Interviewer: The target is the endoribonuclease YbeY from the Patescibacteria group: MAKSVNKKNFEILNKTKTNSSIDELVFADVKSAVLGNDYELSLVIVGKNEIRRLNKSYRNVDEATDILSFTVSGKEGEIFLCPEIALKEAPRFGRNYDNFMKFLFIHGLTHLKGFEHSSKMESEEKKTRKKFRV

The starting design is a 69-residue minibinder: SRHYIRPDNPEILIKMIEDHLGQLRRVPRGDRRQRARLIRFITRLIAQLREVGEPAAADRFSRQLARFL

Folding the sequences together gives this model.
Amino acid sequence: MAKSVNKKNFEILNKTKTNSSIDELVFADVKSAVLGNDYELSLVIVGKNEIRRLNKSYRNVDEATDILSFTVSGKEGEIFLCPEIALKEAPRFGRNYDNFMKFLFIHGLTHLKGFEHSSKMESEEKKTRKKFRV
Amino acid sequence: SRHYIRPDNPEILIKMIEDHLGQLRRVPRGDRRQRARLIRFITRLIAQLREVGEPAAADRFSRQLARFL
Repeated sequence: MAKSVNKKNFEILNKTKTNSSIDELVFADVKSAVLGNDYELSLVIVGKNEIRRLNKSYRNVDEATDILSFTVSGKEGEIFLCPEIALKEAPRFGRNYDNFMKFLFIHGLTHLKGFEHSSKMESEEKKTRKKFRV
Repeated sequence: SRHYIRPDNPEILIKMIEDHLGQLRRVPRGDRRQRARLIRFITRLIAQLREVGEPAAADRFSRQLARFL
């Protein structure tokens, strides 16, 4: 059952049958640091099949991926995160699972803040990762 | 690290609205906060769909959403 962390306009919904093993309080702190408390964010934990469907539907790429980030406005967005794919990919980045989930989340948050893939985005991500020891 | 999608494309907006309406239909009525969040998000998606030139589709989705208000 989903439990949301509402003080910071941040909801986490787990749509899988397994525990994502994320530290929800840390995720809320990171969200607030990057997007501010007024940004309305939903983090949706999904399985491989669901994120593949979303990726095909929204990007026309029929593959599972570790994360998808969507914004509707400058104050509202949604992140889909797939622990199953993240676990498989983490070693390629030299990271354990817990660290890689935070790495992915920071990446998604930076996109929602309005940065595109660029050297500016990389710099912003690195600042956030240093702050949170990711 | 993968993908960020800004929904400026009407086809993508329509798919997003349909997905989120599906989610809203499955939220228990007692979960008022999740219900309210989905209603706000769908409302904003419909507004964006109108902005990108699909007012007829936006009107149809607004009528569907009204059943939950």

How does it sit?

Designer: Binder residues His3 to Ile5 form a strand that pairs with the target's backbone at Ser69. The binder's first helix lies against target Tyr58 and Phe70, and its second covers target Val72 and nearby glutamates. Every structure and binding effect here is predicted by computation, not measured.

Interviewer: Take the mutant R6Q+M16E+D19H. What do the original residues touch?

Designer: Binder Arg6 grazes target Thr71, and Met16 rests on target Tyr58 and Phe70. Asp19 forms a salt bridge with the target's Arg53 and a hydrogen bond with its Tyr58. The mutant ranks far lower than the start, with no reliable placement on the target. A charge against aromatic rings is a plausible cause, though the other replacements may contribute.

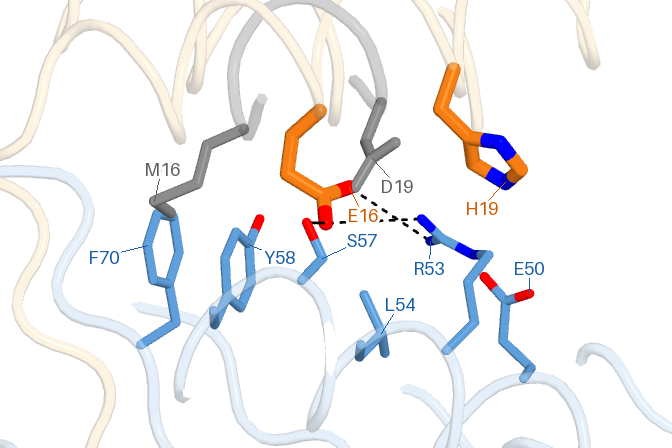
M16E and D19H near target Arg53, Tyr58 and Phe70, with old side chains gray, new ones orange and target residues blue. Only one of the repeated predictions is pictured each time, with dashes for its possible hydrogen bonds; some don't hold up in repeat predictions, and the text doesn't count them.

Interviewer: What about R2G+R44S?

Designer: Binder Arg2 lies against target Asp66 and Ile67, with salt bridges to Asp66 and Glu89. Arg44 touches target Val72 and pairs with Glu76. The ranking is essentially unchanged, so the start remains the baseline. Gly2 hydrogen-bonds to Asp66 through its backbone, Ser44 bonds to Glu76, and binder His3 adds backbone pairing with Ile67. These bonds may offset the lost salt bridges.

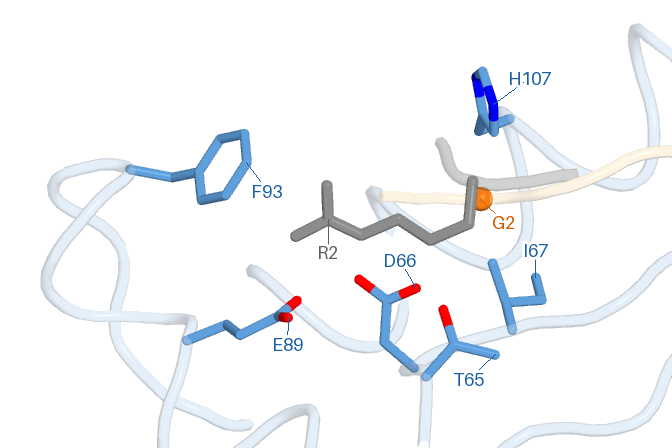
R2G beside target Asp66, Ile67 and Glu89.

Interviewer: And S1Y+R33Y?

Designer: Binder Ser1 brushes target Asp66, Phe93 and His117, while Arg33 leans on target Asn6. This ranks far lower, and its position on the target is uncertain. A ring may crowd the binder's tip, but either tyrosine could be responsible.

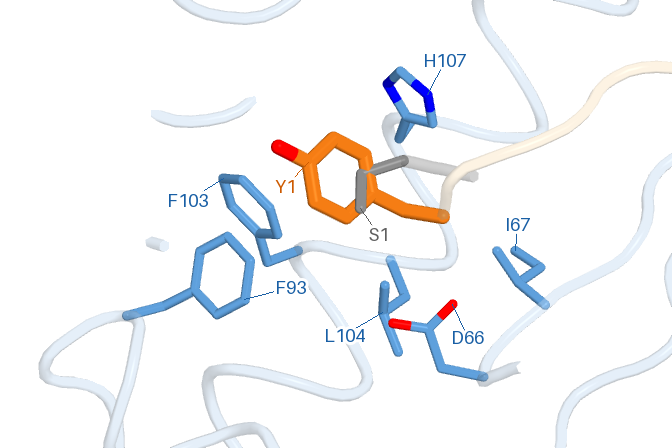
S1Y among target Asp66, Phe93 and His107.

Interviewer: How does R2V+R6T fare?

Designer: It replaces the binder arginines that pair with target Asp66 and Glu89 and skim Thr71. It ranks lower. Val2 meets target Ile67 and His107, and Thr6 settles on Thr71, but binder His20 and Phe41 lose packing against target Glu78 and Gly77, respectively. Gains around the strand may come at the helices' expense.

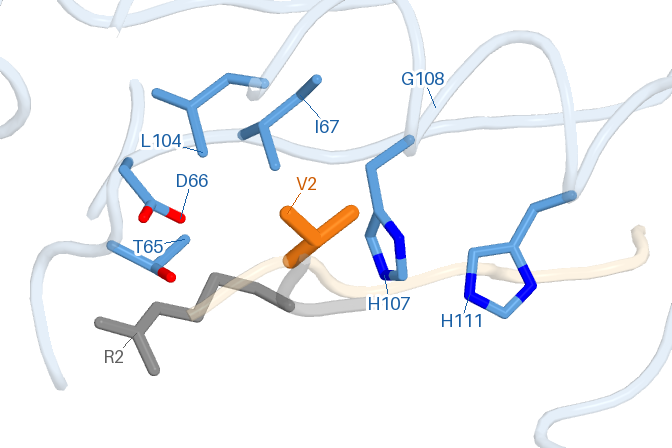
R2V near target Asp66, Ile67 and His107.

Interviewer: What happens with R2G+Y4V+Q34R?

Designer: Along with Arg2's salt bridges, this removes binder Tyr4, which lies across target Ser69, Thr71, His111 and Leu112, and Gln34, which just reaches target Glu11 and Leu13. The mutant ranks far higher and becomes the baseline.

Val4 keeps Ser69 and His111, while Gly2 and Arg34 make only light contact. Binder Ile5 gains backbone pairing with Thr71, and binder Lys15 and Met16 gain backbone hydrogen bonds to target Tyr58. Valine suits strands, and less bulk may let the binder seat better, though no replacement is isolated.

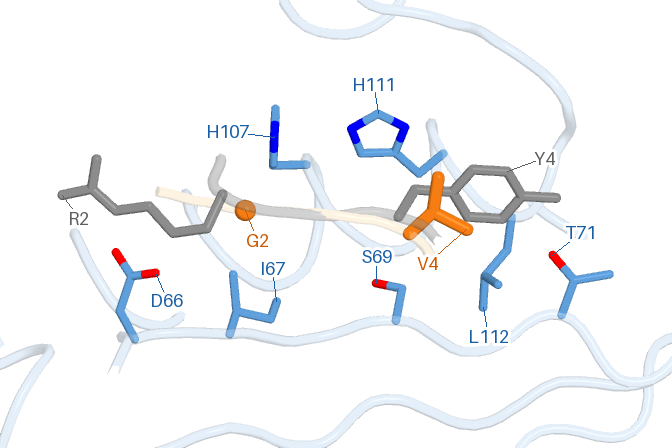
R2G and Y4V beside target Asp66, Ser69, His111 and Leu112.

Interviewer: From there, H3P+V27T?

Designer: Binder His3 hydrogen-bonds to target Arg59 and pairs with the backbone of Ser69. Val27 has no lasting contact. The result ranks far lower. Pro3 still touches Arg59 but loses both bonds, and the first helix's new bonds to target Tyr58 disappear. Proline lacks a backbone NH, so it probably disrupts the strand pairing.

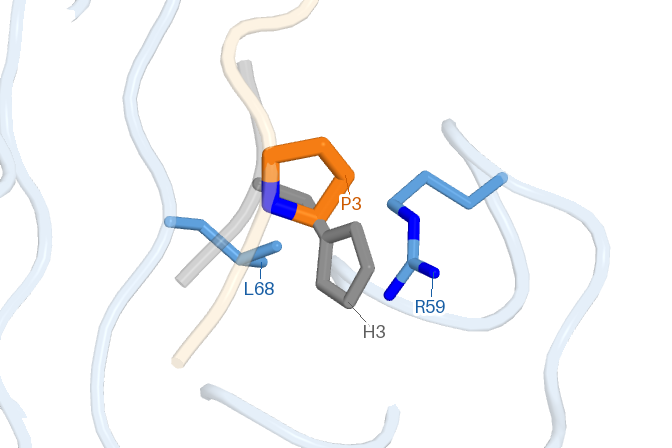
H3P next to target Arg59 and Leu68.

Interviewer: What of I5L+Q48R?

Designer: Binder Ile5 nestles among target Tyr58, Arg59, Leu68 and Phe70 and pairs with Ser69 and Thr71. Gln48 bonds to the backbone of target Val72. Changing both ranks far lower. Leu5 retains only Arg59, and Arg48 leaves the interface. Isoleucine's branching near the backbone may suit this strand better, although losing the glutamine's bond could matter too.

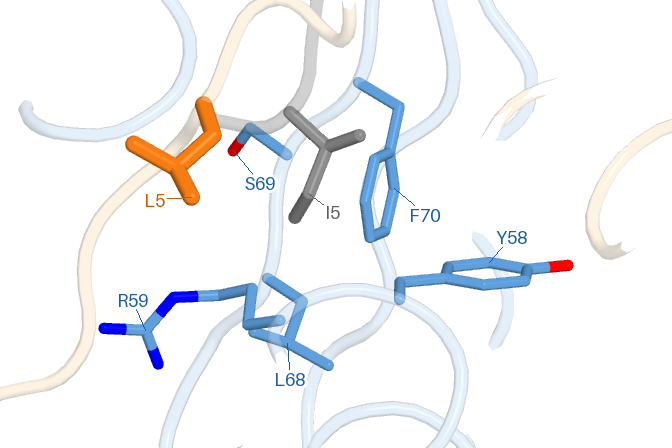
I5L among target Tyr58, Arg59, Leu68 and Phe70.

Interviewer: And H20K+E51D?

Designer: Binder His20 rests against target Glu78 and hydrogen-bonds to it, while Glu51 has no regular partner. The mutant ranks far lower, even though Lys20 makes a salt bridge with Glu78. Binder Asp19 loses its bridge to target Arg53, and Phe41 loses target Glu40 and Gly77. The helices may shift, and aspartate is also a poorer helix former than glutamate.

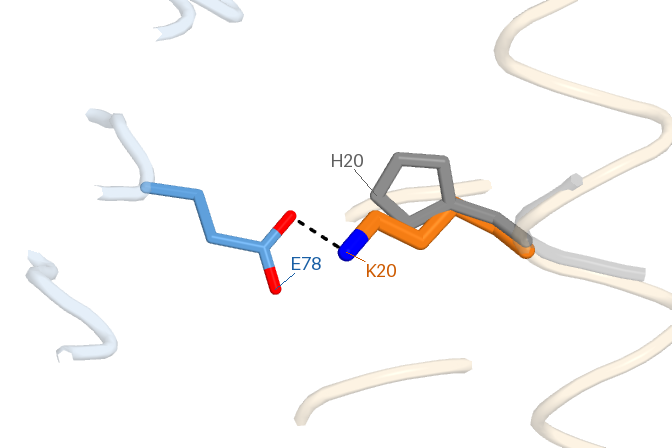
H20K facing target Glu78.

Interviewer: Where does K15I+D19A land?

Designer: Binder Lys15 bonds to the backbone of target Ser57 and lies along Tyr58. Asp19 bonds to target Tyr58 and Arg53. This pair ranks far lower, with no dependable bound arrangement. Neither new side chain can hydrogen-bond, which probably loosens the first helix's hold.

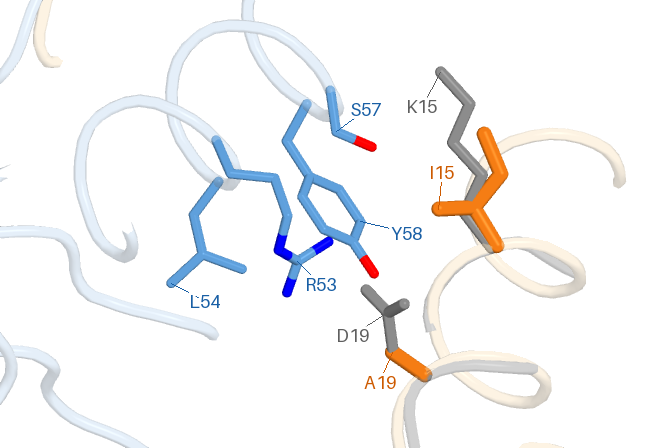
K15I and D19A overlaid on the earlier pose, near target Arg53, Ser57 and Tyr58.

Interviewer: How about G22A+R44S?

Designer: Binder Gly22 makes no persistent contact, while Arg44 touches target Val72 and Ser73 and pairs with Glu76. The combination ranks far lower. Ser44 keeps only a hydrogen bond to Glu76, Ala22 stays off the target, and binder Arg6 loses a salt bridge to target Glu116. Since R44S appears in an earlier neutral mutant, alanine may be disturbing the binder's own packing, but the contacts cannot settle that.

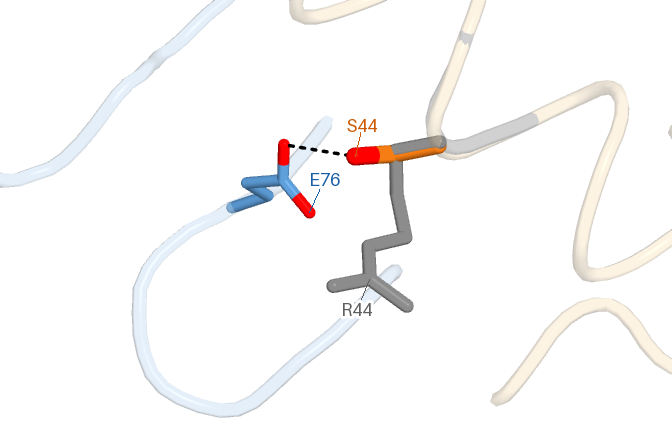
R44S by target Glu76, with the old binder overlaid on the new pose.

Interviewer: Consider S1A+M16F+R34L.

Designer: Binder Ser1 hydrogen-bonds to target Asp66, Met16 sits on target Tyr58 and Phe70, and Arg34 lightly meets target Glu11, Leu13 and Ser42. This one ranks lower. Phe16 keeps methionine's contacts, but Ala1 loses the hydrogen bond, Leu34 only skims Leu13, and binder Arg6 again loses Glu116. Several small polar losses may add up.

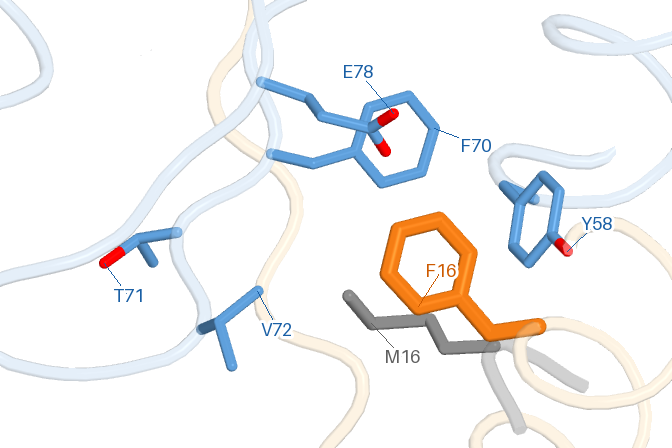
M16F against target Tyr58 and Phe70.

Interviewer: What does Q23R+D31K do?

Designer: Binder Gln23 just brushes the target's Lys15, and Asp31 has no consistent contact. The mutant ranks higher and takes over as the baseline. Arg23 forms a salt bridge with target Glu78, which probably outweighs sitting near the positive charge of target Lys15. Lys31 stays out of contact, though its charge could help indirectly.

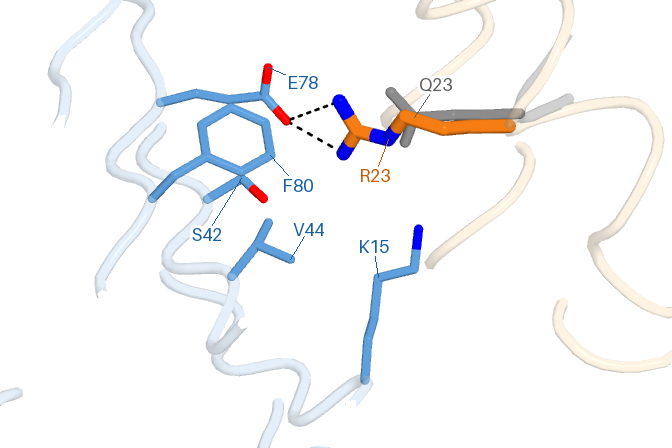
Q23R near target Lys15 and Glu78.

Interviewer: And P7G+F41Y?

Designer: Binder Pro7 rests on target Thr71. Phe41 spreads over target Glu40, Ser42, Val72, Glu76, Gly77 and Glu78. The outcome is a far lower rank. Gly7 gains a backbone bond to Thr71, but Tyr41 keeps only Glu76 and Glu78, and binder Gln48 loses its bond to Val72. The added hydroxyl may not fit, and glycine may loosen the loop.

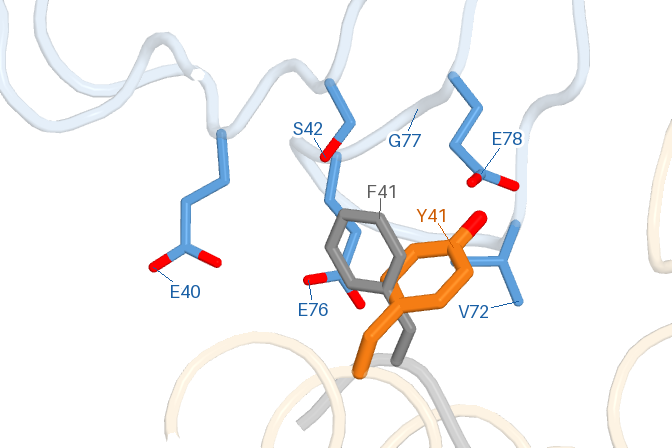
F41Y among target Ser42, Val72, Glu76 and Glu78.

Interviewer: What about H20L+R44S?

Designer: Binder His20 bonds to target Glu78, and Arg44 touches target Val72 and Ser73 while pairing with Glu76. The mutant ranks higher, making it the new baseline. Leu20 only grazes Glu78, Ser44 hydrogen-bonds to Glu76, and binder Gly2 gains a backbone bond to target His107. The contacts explain little of the gain. Leucine may steady the helix while binder Arg23 serves Glu78. R44S has now accompanied neutral, lower and higher rankings, so its effect is unresolved.

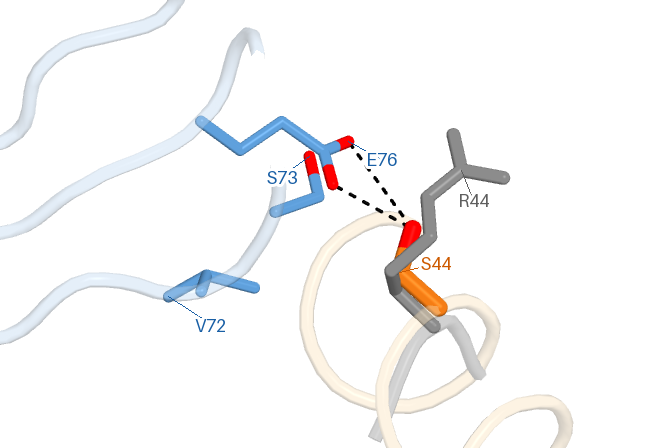
R44S beside target Val72, Ser73 and Glu76.

Interviewer: How does D19S+R37K+F41L compare?

Designer: Binder Asp19 bonds to target Tyr58, Arg37 pairs with target Glu11, and Phe41 covers the patch around target Ser42 and Val72. It ranks far lower. Ser19 hardly reaches Tyr58, Lys37 switches to target Glu40, and Leu41 retains only Val72 and Glu76. The shorter reach at binder positions 19 and 41 is a likely cost.

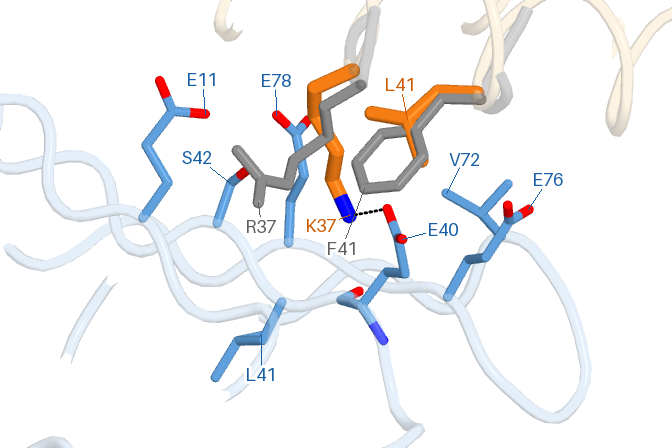
F41L and R37K near target Glu11, Glu40, Val72 and Glu76.

Interviewer: And M16A+R23Y?

Designer: Binder Met16 lies on target Tyr58 and Phe70, and Arg23 pairs with target Glu78. The mutant ranks far lower and has no convincing docked position. Alanine probably leaves a gap against the rings, while tyrosine cannot supply the salt bridge.

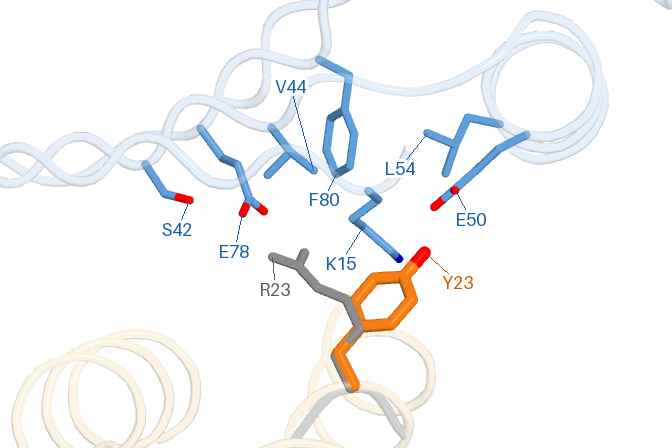
R23Y overlaid on the earlier pose, near target Lys15 and Glu78.

Interviewer: Which design comes out best overall?

Designer: The one carrying R2G+Y4V+H20L+Q23R+D31K+Q34R+R44S. It ranks far higher than the start, with a confidently predicted interface. Its sequence is: SGHVIRPDNPEILIKMIEDLLGRLRRVPRGKRRRRARLIRFITSLIAQLREVGEPAAADRFSRQLARFL

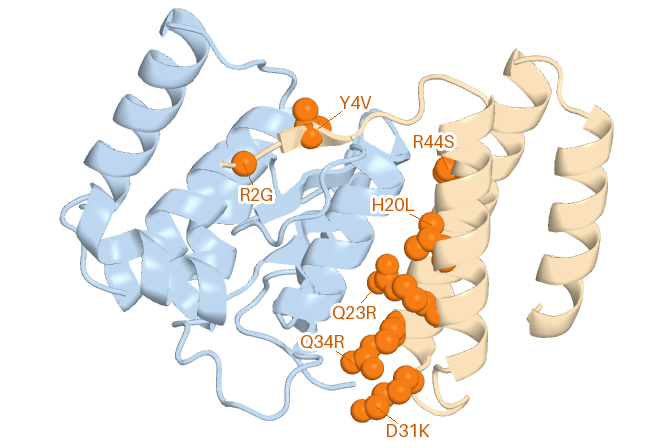
The final complex, with the target pale blue, the binder pale orange and side chains that differ from the start as orange spheres.

Interviewer: So what does this target want from a binder?

Designer: The replacements come in groups, so individual preferences are inferences. The predictions favor a strand paired with target Ser69 and Thr71, with binder Gly2 leading into His3, a compact Val4 and a branched Ile5.

On the first helix, they favor a sizeable hydrophobic side chain such as Met16 against target Tyr58 and Phe70, flanked by hydrogen bonds from binder Lys15 and Asp19. On the second, they favor Phe41 over the patch around target Val72, with Gln48 bonding to its backbone.

Positive side chains suit the surrounding acids: binder Arg6 meets target Glu116, Arg23 meets Glu78, Arg34 and Arg37 meet Glu11, and Arg40 meets Glu40. Still, the best design manages without the original arginines at positions 2 and 44, and a new salt bridge from binder Lys20 does not rescue its mutant.

The predictions argue against proline in the binder's strand, leucine at 5, a charged or tiny residue at 16, losing the polar pair at 15 and 19, and tyrosine or leucine at 41.